Side-chain swaps in a minibinder against a phage ABA sandwich domain

The binder covered a patch of short strands and loops on a phage ABA sandwich domain-containing protein from Cohnella sp. AR92. The patch mixed aromatic and aliphatic side chains with charged ones and exposed backbone, and the 68-residue binder lay across it with its second and third helices. Every structure and every effect of a sequence change described here came from computer prediction, with nothing measured.

Target sequence: MNTNDQPGHELNILVAEKVFGYKVYRGVIGRNTERQDGKLIYLDDYSTTWEGMRLVVEEIERRSFEWAIQGKRATVWNDDEGIDEDVKGESSPHALCLAILAALGALEGQRDETAAN

Starting binder sequence: SIRYAGMTEAEVRRLVKTAQSLDDEPIRTVADYLEELLDIPEPSEADREEMDSLAAHLSAAVAEFLAQ

Predicted starting complex, target first:
Amino acid sequence: MNTNDQPGHELNILVAEKVFGYKVYRGVIGRNTERQDGKLIYLDDYSTTWEGMRLVVEEIERRSFEWAIQGKRATVWNDDEGIDEDVKGESSPHALCLAILAALGALEGQRDETAAN
Amino acid sequence: SIRYAGMTEAEVRRLVKTAQSLDDEPIRTVADYLEELLDIPEPSEADREEMDSLAAHLSAAVAEFLAQ
Repeated sequence: MNTNDQPGHELNILVAEKVFGYKVYRGVIGRNTERQDGKLIYLDDYSTTWEGMRLVVEEIERRSFEWAIQGKRATVWNDDEGIDEDVKGESSPHALCLAILAALGALEGQRDETAAN
Repeated sequence: SIRYAGMTEAEVRRLVKTAQSLDDEPIRTVADYLEELLDIPEPSEADREEMDSLAAHLSAAVAEFLAQ
């Protein structure tokens, strides 16, 4: 399994799929039917631009995560879930994408352990 | 019979033709890709799942475009 921890297209795909739940088709995102907006748009630059990072911040907040940026370091946490991810990247957008992906991975792991019990 | 997002292959091919005629580059890109998948003689289960997802998203996008 490739890890896409570098900023750019492959990480943007991962963010679209894992953070937003979008399907990506040849650089176009198809939004999930739960949101019912019906749009096909080009994949956003989540990991490399301020505009893309803003979309990630909005989704972090929609999911009730807290976030912070300090230079090239990002923190994403939720005290109620016991999640606290602190990641350094090559830029602020890059670090934030890695942090939210880590936070969602930690959340999934906790829920898997709870279901097994 | 095989269906994609509740449509027959013939219905999906009509959707693709409609989508390809629209002045919207992302819609045309997805339509072209779905057409490529439709032309696979014996698509795998993964191919069929992708075709199902593409057909659903394309149908919604075309409907939204035409409603504007």

At the start, the binder's helix 2 ran past target Arg26, Val28 and Tyr42, helix 3 ran past target Lys23, Gly30, Arg31 and Gly38, and both reached target Tyr25 and Leu40. Each variant was built on and compared with the best design so far, called the template. All swaps were in the binder, and residues below are the binder's unless marked as the target's.

The first variant was Thr29Leu+Leu54Tyr. Thr29, in helix 2, had rested against target Val28, and Leu54, in helix 3, against target Tyr25. Against the starting design, the advantage in predicted binding went to the template by a wide margin. The variant could not be placed reliably on the target. A bulkier side chain may have crowded either site, but the two swaps could not be judged separately.

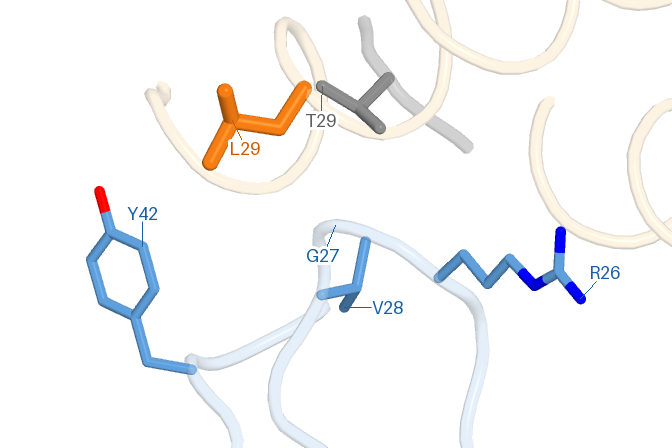
Thr29Leu beside target Arg26, Val28 and Tyr42, with the old side chain in gray, the new one in orange and target residues in blue. Each close-up shows one of several predicted models, with close polar atoms joined by dashes; the text counts only contacts that most of the models share.

Tyr33Ala+Ala60Thr also changed both helices. Tyr33 had lain against target Arg26, while Ala60 had only grazed target Gly38. In the prediction, the pair appeared to compromise binding severely, and no dependable binding arrangement emerged. Aromatic rings make good partners for arginine, so losing the ring was a plausible cause, though a branched threonine in helix 3 could have contributed too.

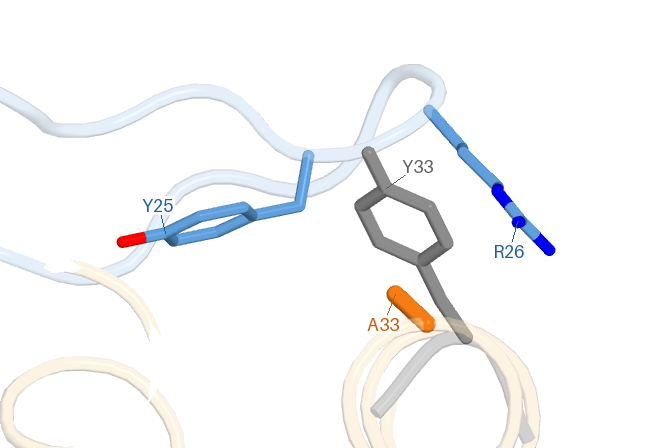
Tyr33Ala with target Tyr25 and Arg26.

Thr29Ile changed only the threonine that sat against target Val28. Predicted binding went up, and this variant became the template. Ile29 kept the contact with the valine, and Tyr33 now also leaned on target Tyr25. Isoleucine branches at the same carbon as threonine but has an ethyl group in place of the hydroxyl, so it probably offered the valine a more hydrophobic partner of similar shape.

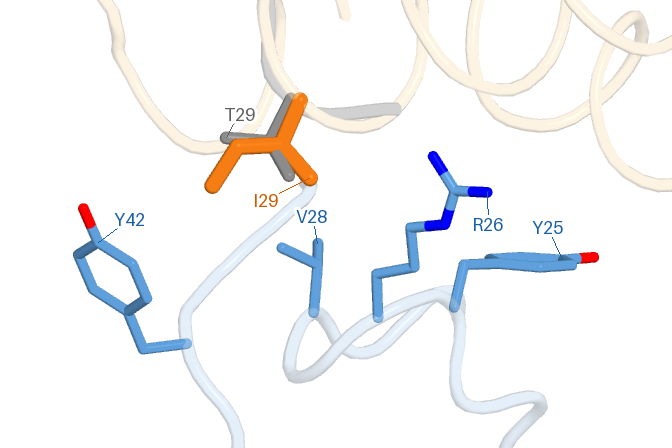
Thr29Ile among target Tyr25, Arg26, Val28 and Tyr42.

Pro26Asp replaced a helix 2 residue that had nestled among target Val28, Leu40, Ile41 and Tyr42. With this swap, the target was expected to be held far more weakly. The variant found no convincing position on the target. The likely trouble was that a carboxylate is costly to bury among hydrophobic side chains, and the rigid proline ring may also have helped shape this part of the helix.

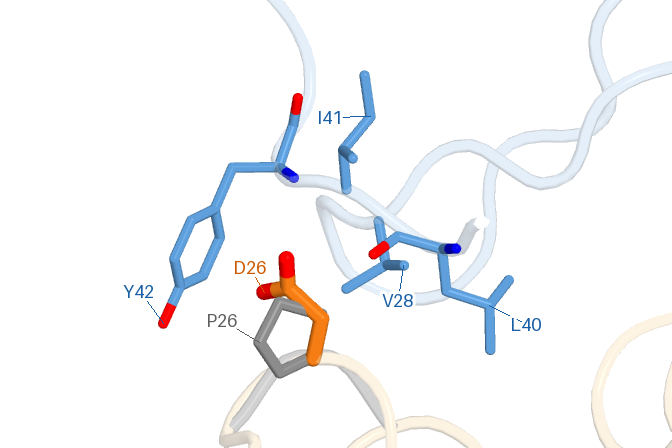
Pro26Asp, with the variant laid onto the earlier design's pose, near target Val28, Leu40, Ile41 and Tyr42.

Glu64Asn, near the end of helix 3, shortened and neutralized a side chain that had rested on target Lys39. In modelled binding, the variant was essentially unchanged, and the template stayed. Asn64 touched target Gly38 and hydrogen bonded to its backbone. One contact at the rim of the site had apparently been traded for another of similar worth.

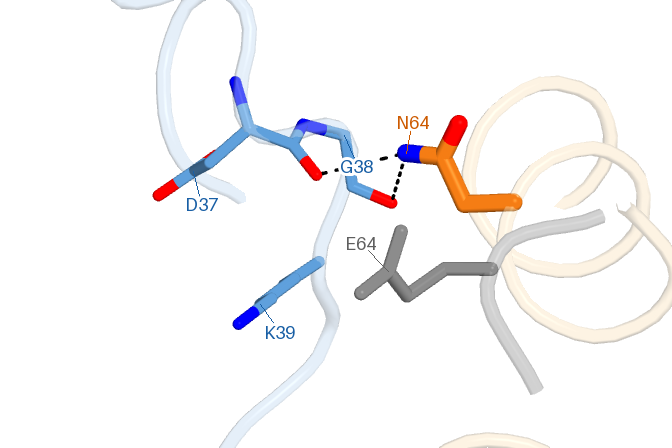
Glu64Asn beside target Asp37, Gly38 and Lys39.

Glu64Ser put a still smaller side chain in place of the glutamate that lay on target Lys39. This brought no real change in predicted affinity, and it was not carried forward. Ser64 merely brushed target Asp37, Gly38 and Lys39. Since so little contact cost nothing evident, the position seemed to contribute little.

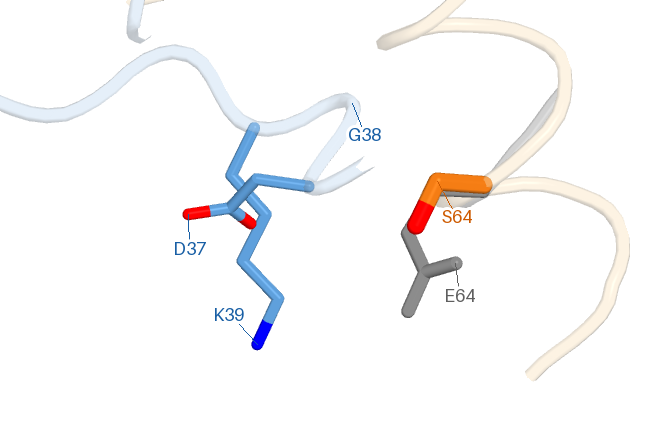
Glu64Ser beside target Asp37, Gly38 and Lys39.

Ile29Asn put a polar amide where isoleucine had met target Val28. In predicted binding, the advantage lay with the template. Asn29 formed a hydrogen bond to target Tyr42 but gave up the valine, and Tyr33 lost its contact with target Tyr25. The new bond evidently did not repay the lost hydrophobic packing, perhaps because a surface amide and hydroxyl can bond to water just as well.

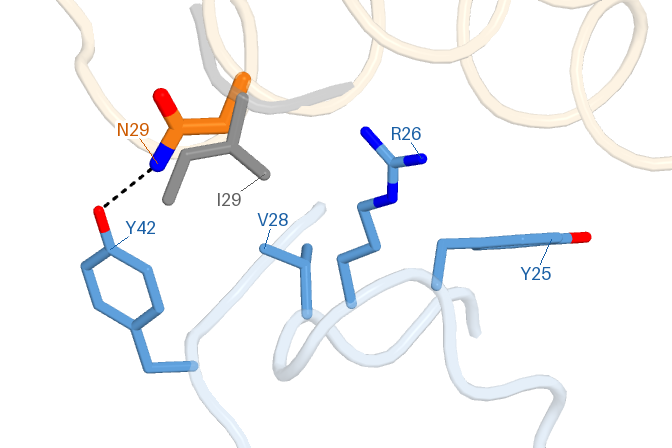
Ile29Asn among target Tyr25, Arg26, Val28 and Tyr42.

Leu54Phe enlarged the helix 3 side chain that sat against target Tyr25. By the computation, it appeared to compromise binding badly. Phe54 still touched the tyrosine, but His57 lost its hydrogen bond to that residue. The ring probably took up room needed for the polar contacts around the tyrosine, which would also fit the earlier result with Tyr54.

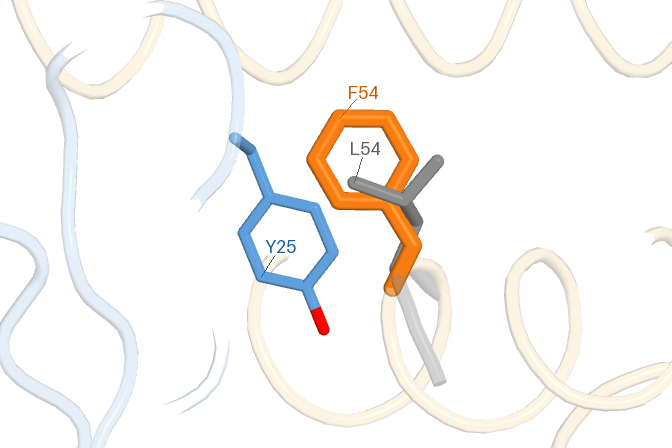
Leu54Phe next to target Tyr25.

Glu64Gln removed the charge but kept the length of the side chain resting on target Lys39. Modelled binding stayed about where it was, so the template kept its glutamate. Gln64 lay against target Gly38 and hydrogen bonded to the backbone of target Lys39. The negative charge seemed dispensable despite the nearby lysine.

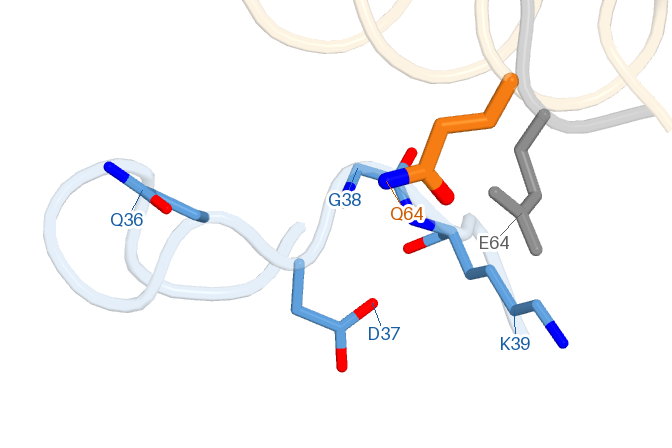
Glu64Gln beside target Gln36, Asp37, Gly38 and Lys39.

Glu36Ala trimmed the helix 2 residue that had formed a salt bridge with target Arg26. With alanine there, the predicted hold on the target was much weaker. Ala36 made no lasting contact with the target, and no other contact change stood out, so the lost charge pair was the likely cause. Two glutamates at the same interface, 36 and 64, thus differed greatly in apparent value.

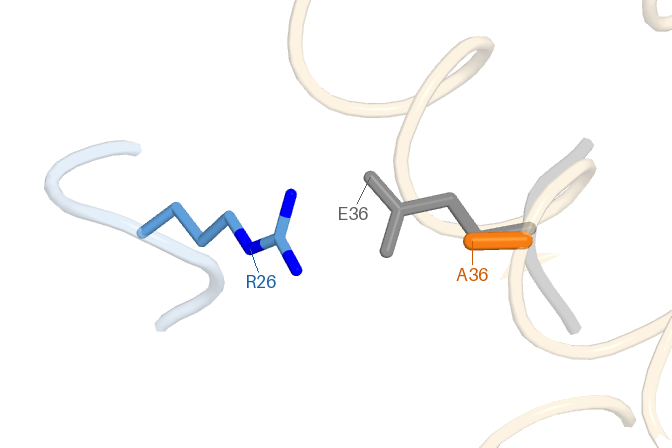
Glu36Ala opposite target Arg26.

Ile29Phe placed an aromatic ring where isoleucine had packed against target Val28. Binding-wise, the variant was predicted to be impaired. Phe29 reached both target Val28 and Arg26, but its neighbors suffered: Glu25 lost its hydrogen bond to target Tyr42, Pro26 came off target Val28, and His57 lost its bond to the backbone of target Gly30. The ring was probably too large and nudged the binder out of its seat.

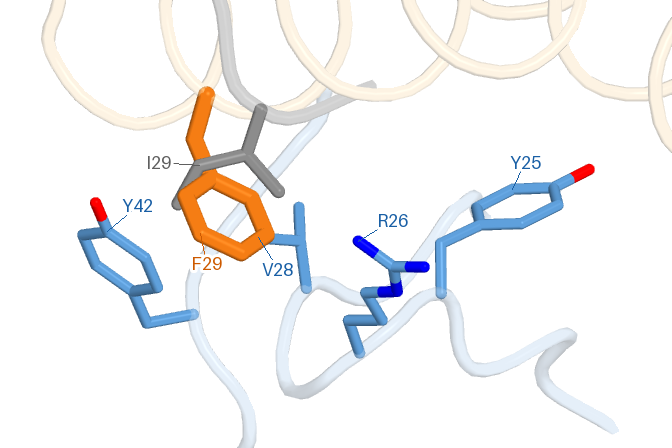
Ile29Phe among target Tyr25, Arg26, Val28 and Tyr42.

Ala61Thr added a little bulk and a hydroxyl to a helix 3 residue that sat against target Leu40. The result was a loss in computed affinity. Thr61 still touched the leucine, so the contacts alone did not explain the drop. Threonine suits a helix less well than alanine does, and it may have fitted poorly where the helix ran close to the target's loop.

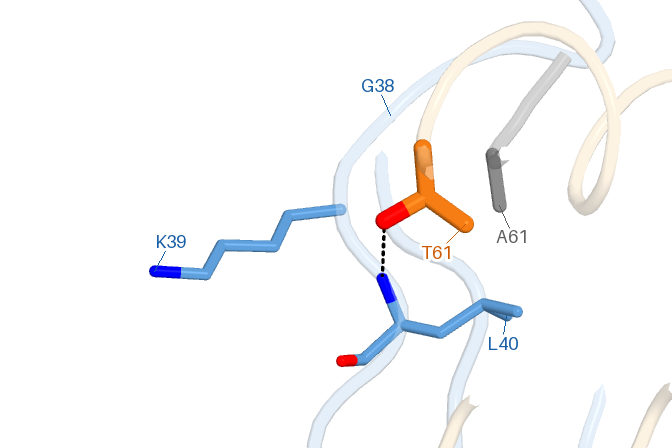
Ala61Thr near target Gly38, Lys39 and Leu40.

His57Ser replaced a well-connected residue in helix 3. The histidine had touched target Lys23, Gly30 and Arg31, with hydrogen bonds to target Tyr25 and to the backbone of target Gly30 and Arg31. The template came out ahead in predicted binding. Ser57 made only glancing contact with target Tyr25, Gly38 and Leu40. Serine can form hydrogen bonds too, but it was presumably too short to span the gap that the imidazole ring had filled.

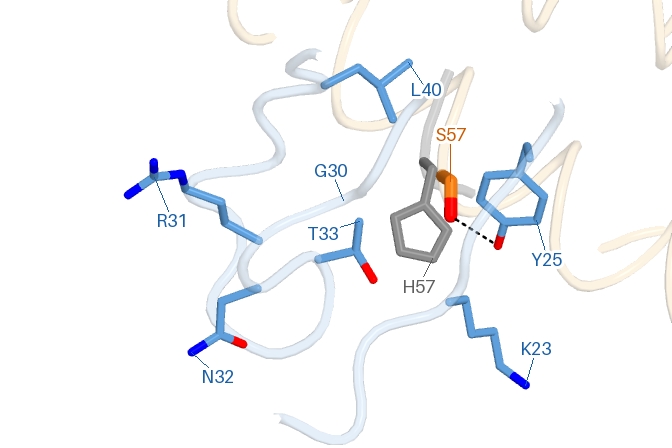
His57Ser with target Lys23, Tyr25, Gly30, Arg31 and Leu40.

Ser53Phe put a large ring in place of a helix 3 serine that had hydrogen bonded to target Tyr25. In the model, it appeared to damage binding heavily. Phe53 lay against target Lys23, the serine's bond was gone, and His57 lost its bonds to target Tyr25 and the backbone of target Gly30. As at position 54, added bulk seemed to upset the polar network around the tyrosine.

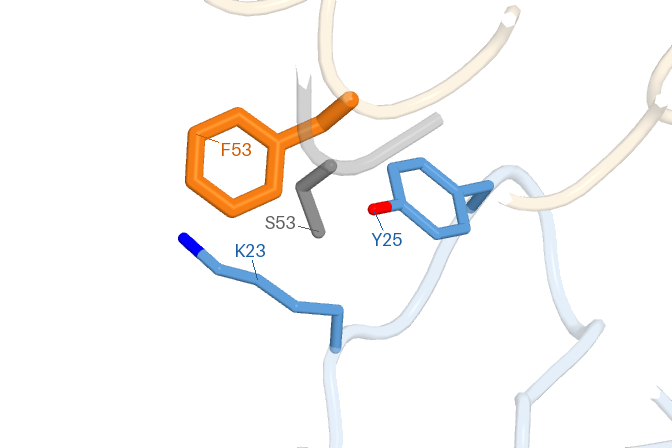
Ser53Phe near target Lys23 and Tyr25.

Ala61Lys introduced a long, charged side chain where alanine had met target Leu40. Predicted binding went down sharply, and the complex could no longer be modelled with confidence. Taken with the threonine result, this suggested a tight spot suited to a small nonpolar residue. The neighboring positive charge of target Lys39 may have made matters worse.

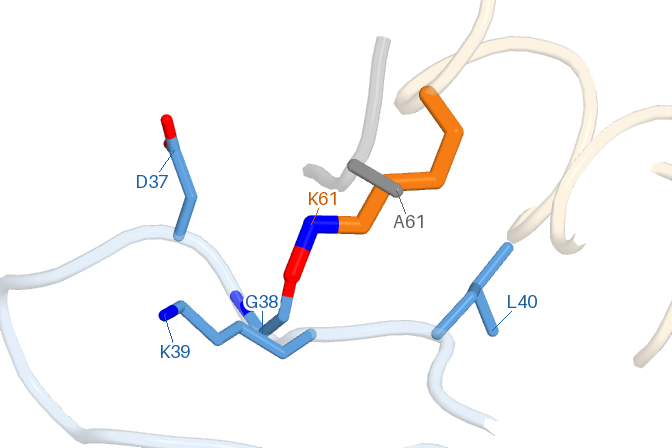
Ala61Lys near target Asp37, Gly38, Lys39 and Leu40.

Ile27Arg changed a helix 2 residue that had only skimmed target Leu40. With arginine there, the target was expected to be held far less tightly. No trustworthy placement was found, and the faint original contact did not account for so large an effect. The isoleucine may have supported the binder's own fold, or the arginine may have been unwelcome near target Lys39 and Leu40.

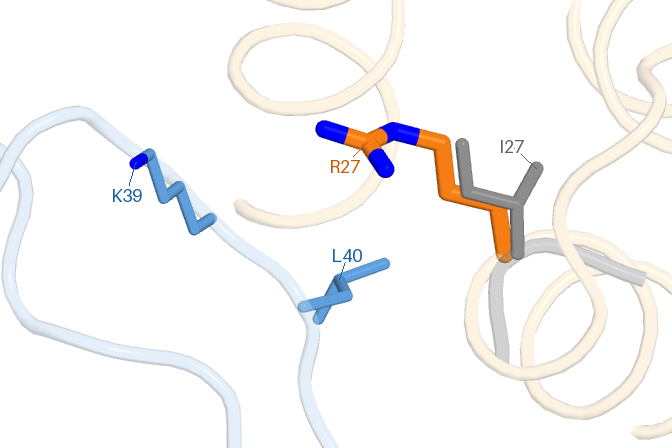
Ile27Arg near target Lys39 and Leu40.

Ile40Lys+Leu54Ala changed a binder loop residue that had no regular contact with the target, together with the leucine against target Tyr25. In predicted binding, the variant was greatly improved, and it became the template with both swaps. Lys40 likewise stayed clear of the target. Ala54 still touched target Tyr25, which now also hydrogen bonded to the binder's backbone at Ser53 and Ala54. Glu50 joined in, resting on that tyrosine and forming a salt bridge with target Lys23. A smaller residue at 54 may have let helix 3 settle closer, consistent with the poor showing of rings there. Neither swap was tested alone, however, so Lys40 may have contributed indirectly.

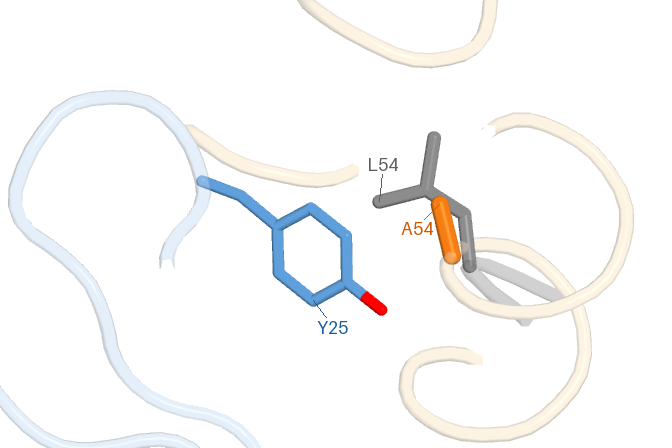
Leu54Ala next to target Tyr25.

Ile29Tyr, made on this new template, again replaced the isoleucine against target Val28. It gave a large loss in predicted affinity. Tyr29 touched target Arg26 as well as Val28, and no lost contact explained the drop. Together with the phenylalanine result, it suggested that an aromatic ring was too bulky here, even though it reached more of the target.

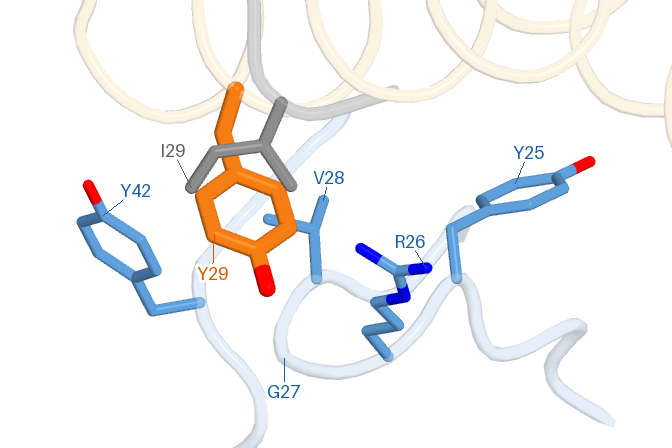
Ile29Tyr among target Tyr25, Arg26, Val28 and Tyr42.

Glu64Gln was then tried in the new setting, where the glutamate rested on target Lys39, hydrogen bonded to the backbone of target Gly38 and sat close to the like charge of target Asp37. Against the template, predicted binding was about a tie, and the swap was not kept. Gln64 retained the bond to target Gly38 but lost both the lysine contact and the charge repulsion. Those changes may have cancelled out, or may both have been minor at this exposed edge.

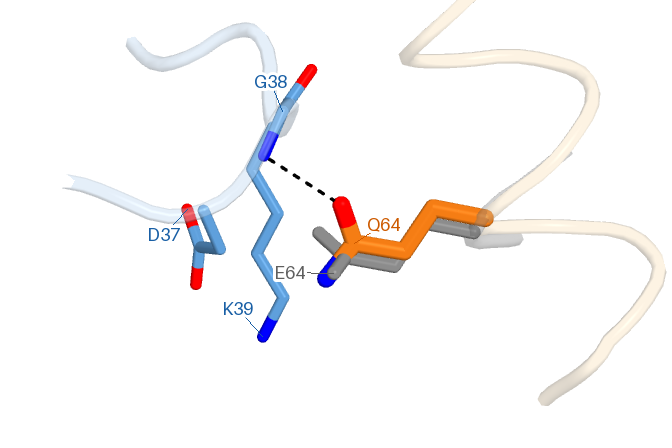
Glu64Gln beside target Asp37, Gly38 and Lys39.

The best design overall was the starting binder with Thr29Ile+Ile40Lys+Leu54Ala. Its interface was modelled with confidence, and it was predicted to bind far better than the start.

Final binder sequence: SIRYAGMTEAEVRRLVKTAQSLDDEPIRIVADYLEELLDKPEPSEADREEMDSAAAHLSAAVAEFLAQ

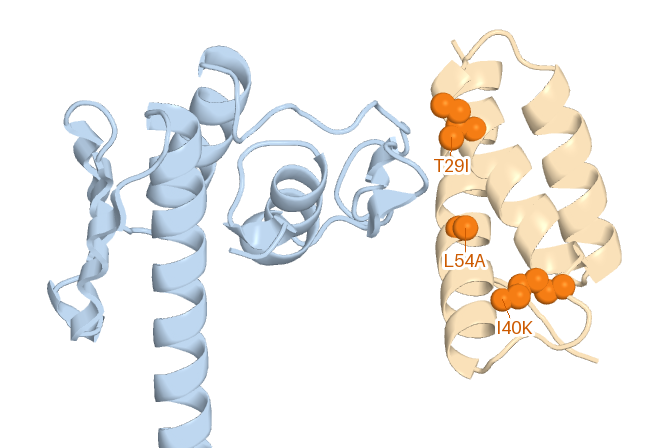
The whole final complex, with the target in pale blue, the binder in pale orange and the side chains that differ from the start as orange spheres.

On helix 2, the predictions favored compact hydrophobic side chains over target Val28 and Leu40: proline at 26 and isoleucine at 29, with the untested Val30 alongside. They disfavored aspartate at 26, arginine at 27, and asparagine or an aromatic ring at 29. Target Arg26 was best served by keeping the salt bridge from Glu36, and probably the ring of Tyr33, although that residue was only changed as part of a pair. Glu25 bonded to target Tyr42 but was never varied.

On helix 3, the predictions favored a close, polar fit around target Tyr25. That meant a small hydrogen-bonding serine at 53, histidine at 57 to reach both the tyrosine and the nearby target backbone, and probably alanine at 54, seen only together with Lys40. In that arrangement Glu50 paired with target Lys23. Position 61 did best as alanine against target Leu40, while 64 tolerated every polar residue tried. The main thing to avoid was extra bulk at 53, 54 and 61, or a ring at 29, since touching more of this target did not by itself raise predicted binding.